Tuning a minibinder against a DUF4142 domain-containing protein

The surface that this binder covered on its target, a DUF4142 domain-containing protein from Acidovorax sp. Leaf160, was formed by two helical stretches. They offered a nonpolar patch of alanine, phenylalanine and leucine, bordered by polar and charged side chains. The binder was a helical miniprotein of 82 residues.

Target sequence: MLAAAPAWSQKPLTRALTPQESHFLDTAARNGLAEIAAARLAQGKARTTEVRAFAQQMADDHAVVNRELASLATARSHALPRTPDAAQQAQIERMAPLAPEAFERQYVEVLGVQAHRASVALFEQVERSTQDRDIQEFAARTLLNLRRHLELSQSLHQALSGKHGG

Starting design: MSEEVREKLRRILEIFEEAKRIYEETGDEDEAYKYLSERVGKILEGEENEDVAVAAIKILSNASDEEQAERALRYIRELLSR

This is the structural model for those sequences.
Amino acid sequence: MLAAAPAWSQKPLTRALTPQESHFLDTAARNGLAEIAAARLAQGKARTTEVRAFAQQMADDHAVVNRELASLATARSHALPRTPDAAQQAQIERMAPLAPEAFERQYVEVLGVQAHRASVALFEQVERSTQDRDIQEFAARTLLNLRRHLELSQSLHQALSGKHGG
Amino acid sequence: MSEEVREKLRRILEIFEEAKRIYEETGDEDEAYKYLSERVGKILEGEENEDVAVAAIKILSNASDEEQAERALRYIRELLSR
């Protein structure tokens, strides 16, 4: 590949999305919406300072990712989902009645670790397969932070497990 | 804001600067991030002050993206200027 970083003023004209690219945009958008919804719930329910700070950052970071997804989709005349899917909604609903300690463990395990593993895999796949330069660059850049989210969530999950060892 | 909190915020900035030097010297982002995460993670562990916890989380979450890292550093510097 010859270009290190294309100039923003030289973006190519939009072309039709492949099914794989459409799937990526939709799935990434739903994942971000689930992260945001769960994070907002965590900000109200979590009592551990680290978990509240993590939730605040997840809501902020995934809002940025989803704004960029919206820009990519709009430029390609593609409507994004506006809600998490039914399975994600059910998952968040099952967490909502939990007591704070159990909620924190579930939130960090499910939306921290498991969801970020899935998002990393999703973004890695599109980065390797897409012919759309803007999508490829977005995926590559976003992966840097998604991997850090995963590492941080793993550390936090371990720390929450350690609190029960006392 | 207490002096203890200010010291922790300054330490987060210092740790980030050292991690950046490690990256500049080695070209190894994983080594630089390991340095950052081990030391900032210790500050975060059990931290009850929300400003410090938020600052630590911002740095740990965004260090690998230049623009987002700069926003995180600006956030911390603004807290220290108050």

All structures and changes in binding described here were computed, not measured.

At the start, the binder's third helix laid I57 and L60 on the nonpolar patch, while its second helix met target R148 with E29, D30 and Y33. Each variant was made from the best design so far. Residues belong to the binder unless marked as the target's.

Consider E48->S. Relative to the starting design, predicted affinity was lowered. This loop glutamate only grazed target T49, and serine did the same, so the contacts did not explain the loss.

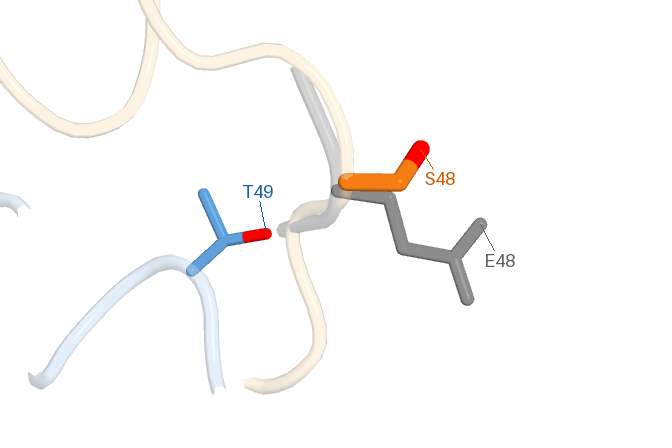
E48->S beside target T49, with the old side chain in gray, the new one in orange and target residues in blue. These views use one predicted model apiece and draw its polar contacts as dashes; some don't hold up in repeat predictions, and the text doesn't count them.

The Y33->E variant was predicted to bind far worse. The tyrosine had rested against target R148 and E151, and with glutamate the binder had no dependable placement. Although glutamate can pair with arginine, it probably could not replace the broad ring, and it brought more negative charge near target E151.

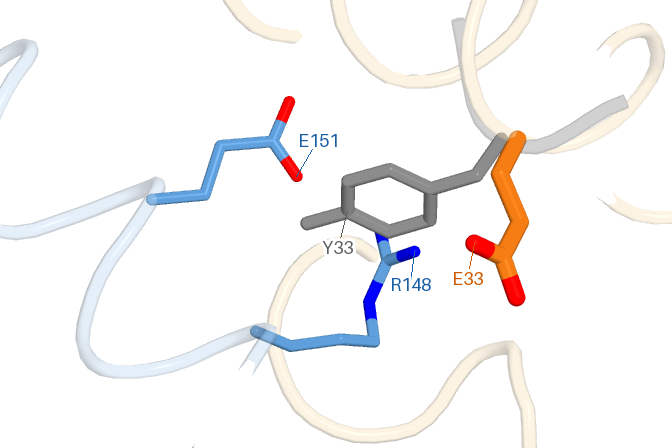
Y33->E with target R148 and E151.

In silico, L60->D lowered the expected affinity. Leucine had packed against target L152, whereas aspartate formed a salt bridge with target R40 in a different binding pose. A charged group is costly to bury against leucine, which may be why the binder shifted. The new salt bridge did not make a better interface.

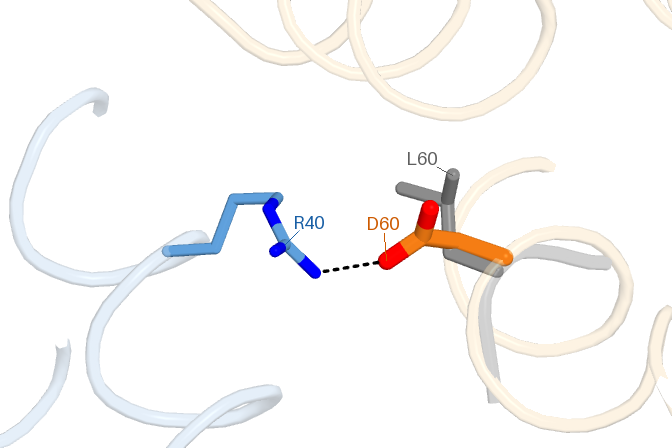
L60->D with target R40, the old binder laid onto the new pose.

Consider E48->N together with E50->Q. Predicted affinity fell sharply, and the binder's position became uncertain. E48 had brushed target T49, and binder E50, on the third helix, had made a salt bridge with target R52. Neutral amides cannot form such a charge pair, a plausible cause, although the two effects were not separated.

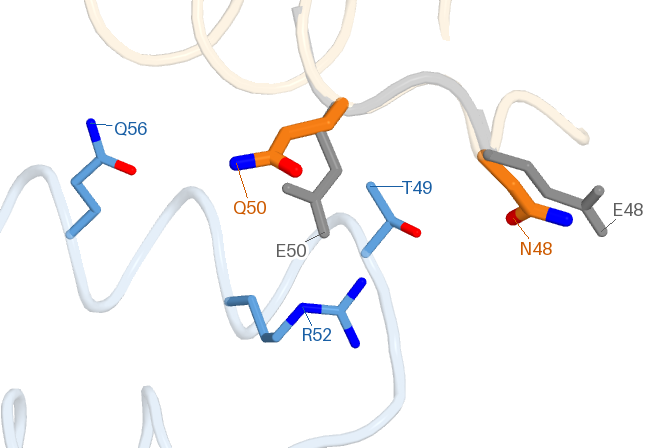
E48->N and E50->Q laid onto the earlier pose, with target T49, R52 and Q56.

As for the S61->A variant, it was predicted to bind better. This third-helix serine had lightly touched target Q57, M58, D61, N145, R148, H149 and L152, and alanine kept all of these neighbours but M58. The likely benefit was removing a hydroxyl that was partly buried without a steady hydrogen bond to the target, and alanine also favors a helix. This became the best design so far, and A61 was carried forward.

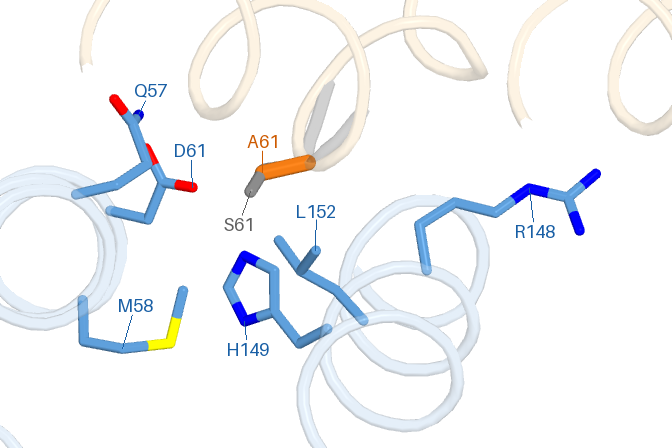
S61->A among target Q57, M58, D61, R148, H149 and L152.

In the model, A61->N greatly lowered affinity. Asparagine packed against target Q57 and L152 and hydrogen bonded to target D61 and H149, but binder I57 lost its packing against target L152. The larger side chain seems to have won its polar contacts at the expense of the nonpolar fit nearby.

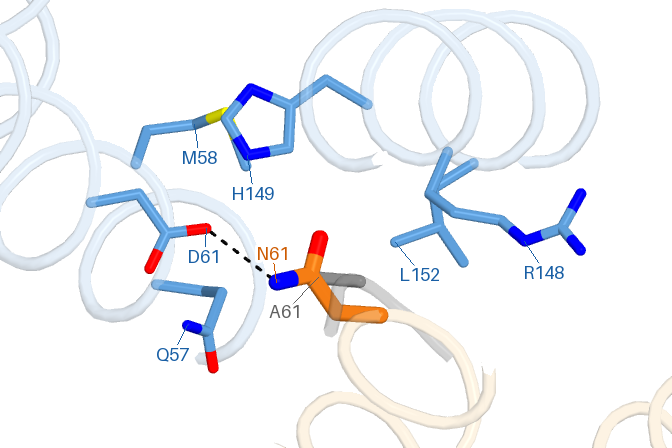
A61->N among target Q57, M58, D61, R148, H149 and L152.

Consider E7->R combined with G41->M. Relative to the best design so far, predicted affinity was raised by a large margin. Position 7, on the first helix, had no lasting contact with the target before or after. On the second helix, methionine reached target S155, where glycine had made no steady contact. E45 also settled against target A159 and Y33 regained its starting contact with target E151, while V54 came off target A53. Methionine plausibly extended the interface and steadied its helix, but a contribution from arginine could not be excluded. Both substitutions were carried forward.

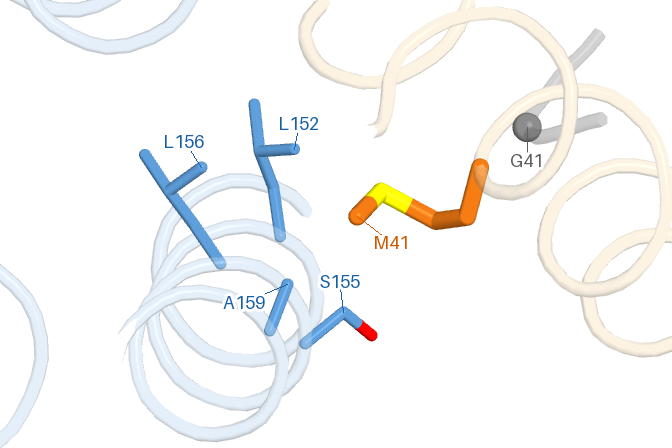
G41->M with target L152, S155, L156 and A159.

The variant with E45->N and G46->Y was predicted to bind far worse. In this loop, E45 had leaned on target A159 and the G46 backbone had hydrogen bonded to target E50. After the change, no reliable pose emerged. Glycine allows backbone shapes that tyrosine resists, so the loop may have been distorted, though either substitution could have been responsible.

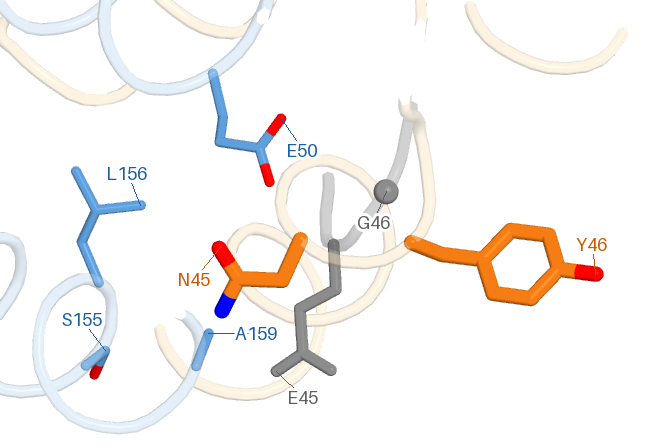
E45->N and G46->Y laid onto the earlier pose, with target E50, S155, L156 and A159.

In silico, Y33->S left the expected affinity about the same. Serine replaced the ring's packing with a hydrogen bond to target R148, and E29 and D30 lost their salt bridges to that arginine. In exchange, S37 hydrogen bonded to target R148 and E151, and M41 reached target L156. The new network apparently made up for the old, which suggests that the earlier glutamate suffered from more than the missing ring, although it was tried before M41 was present. The best design so far kept Y33.

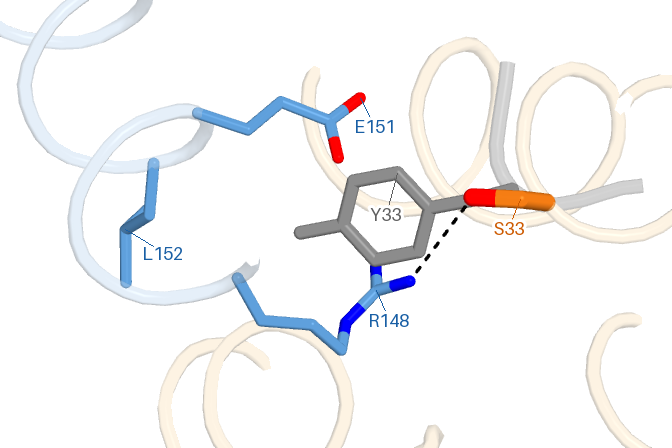
Y33->S with target R148, E151 and L152.

Consider A61->I. The computed affinity went down. Isoleucine pressed against target Q57, H149 and L152, which alanine had only brushed, and hydrogen bonds appeared from K58 to target Q57 and from N62 to target N145. However, D30 lost its salt bridge to target R148, Y33 left target E151, and binder A53 left target T49. Added bulk here probably disturbed the seating of the binder as a whole.

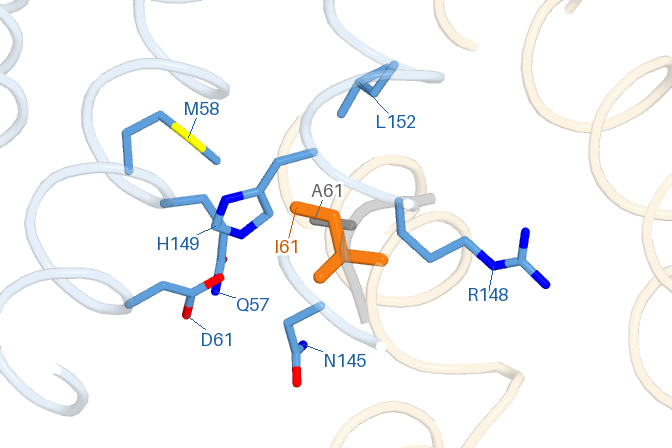
A61->I among target Q57, M58, D61, N145, R148, H149 and L152.

With the I57->R variant, the prediction was much weaker binding. Isoleucine had sat at the heart of the interface, against target A53, F54, Q57 and L152, and the arginine version could not be placed with confidence. A long, charged side chain was presumably a poor match for this largely nonpolar seat.

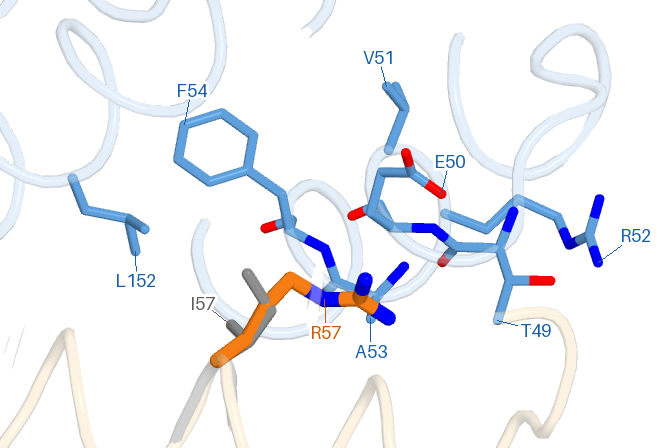
I57->R laid onto the earlier pose, with target T49, E50, V51, R52, A53, F54 and L152.

In the model, M41->A with E45->A lowered affinity steeply. A41 lost the methionine's hold on target S155, and A45 merely grazed target E50 where glutamate had packed against target A159. Y33 slipped off target E151 and V54 returned to target A53. This reversed the contact changes that had arrived with R7 and M41, suggesting that side-chain reach mattered at this edge, without showing which position mattered more.

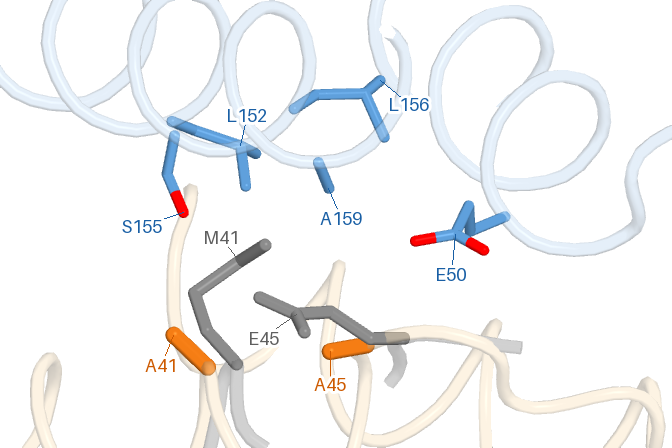
M41->A and E45->A with target E50, L152, S155, L156 and A159.

Consider A61->G paired with S64->F. Predicted affinity was much reduced. The loop serine had packed against target L144 and hydrogen bonded to target R148, whereas phenylalanine, with no hydroxyl, only skimmed the arginine. Glycine lost the light contacts with target Q57, D61 and N145, and the salt bridge from D30 to target R148 also broke. Weaker support for that arginine may have been part of the cost.

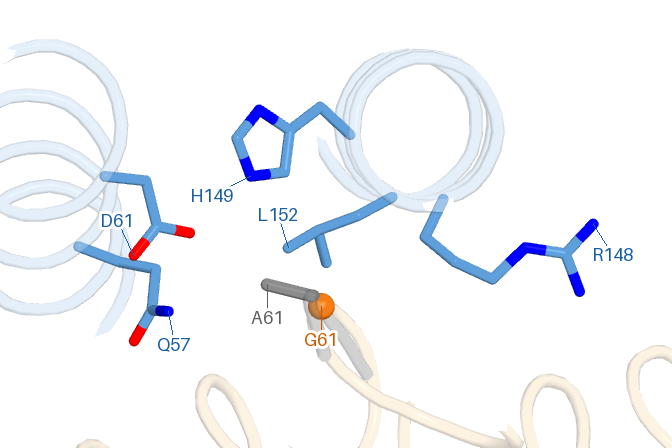
A61->G, from the variant that also carried S64->F, with target Q57, D61, R148, H149 and L152.

The variant carrying M41->K and Q68->F was expected to bind far worse. Lysine hydrogen bonded to target S155 in place of the methionine's packing. On the fourth helix, Q68 had scarcely reached target D61 and N145, and phenylalanine packed against both and against target V64. Meanwhile, Y33 came away from target E151, E45 from target A159, and the G46 backbone from target E50. The local gains apparently did not repay the losses along the second helix and its loop.

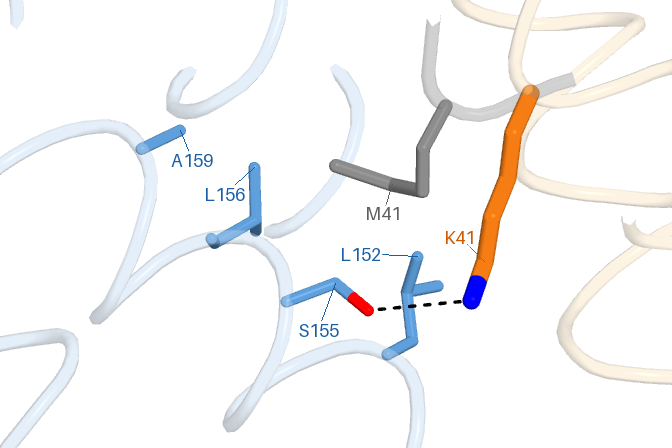
M41->K with target L152, S155, L156 and A159.

In silico, A61->G alone lowered the predicted affinity. Glycine no longer touched target Q57 or D61, and S64 lost its packing against target L144. The alanine methyl probably filled a small space and kept the helix firm. The drop was smaller than when S64->F came with it, implying that the phenylalanine had carried a cost of its own.

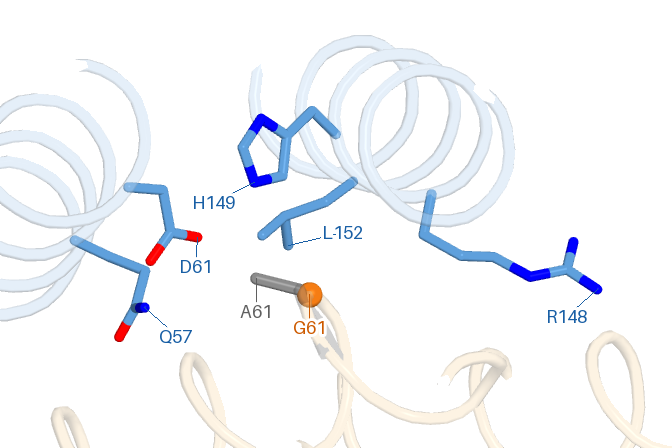
A61->G with target Q57, D61, R148, H149 and L152.

Consider M41->T along with K58->R. The computed affinity was far lower. Arginine, like lysine, made only glancing contact with target Q57. Threonine hardly reached target S155, and packing was lost between E45 and target A159 and between S64 and target L144. A short, branched residue was probably a poor stand-in for methionine, though position 41 was never changed alone.

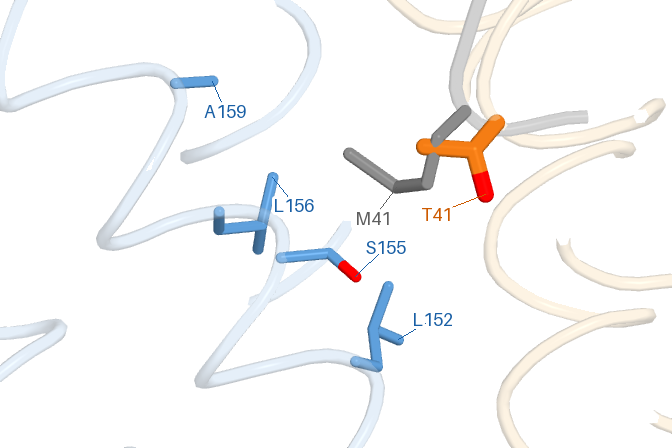
M41->T with target L152, S155, L156 and A159.

For the A53->W variant, the model gave far weaker binding. This third-helix alanine had fitted against target T49, and with tryptophan no convincing arrangement of the complex was found. The helices likely approached too closely here to admit so large a ring.

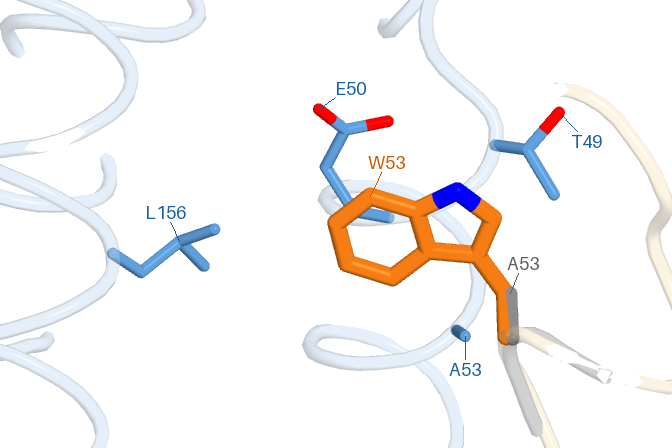
Binder A53->W laid onto the earlier pose, with target T49, E50, A53 and L156.

In silico, L44->Q with Q68->M sharply lowered the expected affinity. L44, on the second helix, had packed against target E50, and Q68 had lightly touched target D61 and N145. The variant had no trustworthy pose. Replacing a packed leucine with a polar amide was a plausible cause, but the methionine's share was unknown.

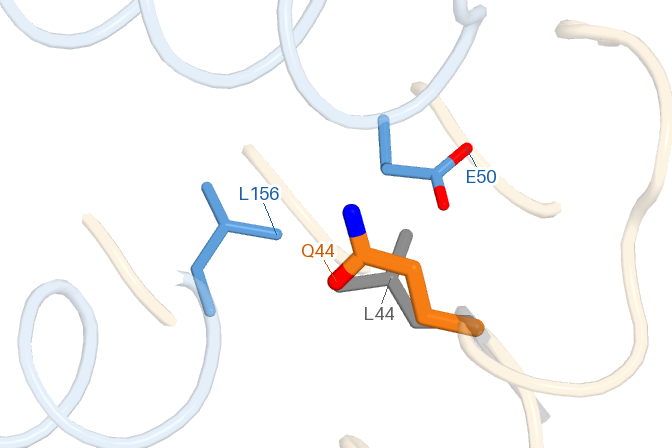
L44->Q laid onto the earlier pose, with target E50 and L156.

The best design overall carried E7->R, G41->M and S61->A. It was predicted to bind far better than the starting design, and its interface was modelled with confidence.

Final design: MSEEVRRKLRRILEIFEEAKRIYEETGDEDEAYKYLSERVMKILEGEENEDVAVAAIKILANASDEEQAERALRYIRELLSR

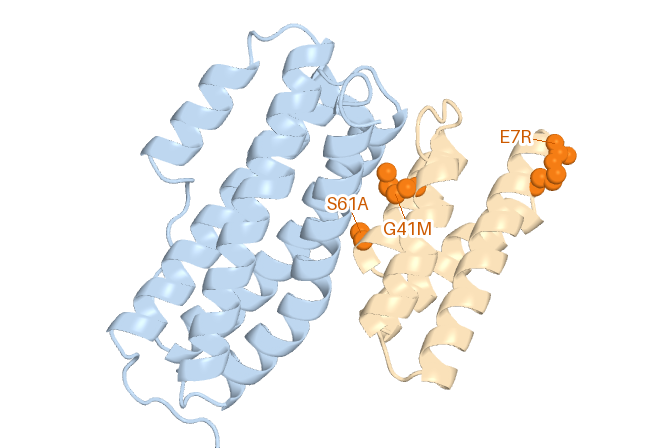
The whole final complex, with the target in pale blue, the binder in pale orange and the side chains that differ from the start as orange spheres.

Against this target, the predictions favored a nonpolar centre on the third helix, with I57 against target A53, F54, Q57 and L152, and L60 against target L152. Nearby they favored small residues: alanine over tryptophan at binder position 53, and alanine over glycine, serine, asparagine and isoleucine at 61. At one edge they favored designs with a long, uncharged methionine at 41 against target S155, along with L44 and the G46 backbone on target E50 and E45 on target A159, although this evidence came from paired substitutions. Target R148 was served by acidic E29 and D30, a hydrogen-bonding S64, and Y33, where serine did about as well through a rearranged network.

The predictions argued against arginine at 57, aspartate at 60 and glutamate at 33, against bulk at 53, 61 and probably 64, and against giving up E48 for serine. They also repeatedly disfavored variants that gained contacts at the substituted position while loosening established ones elsewhere.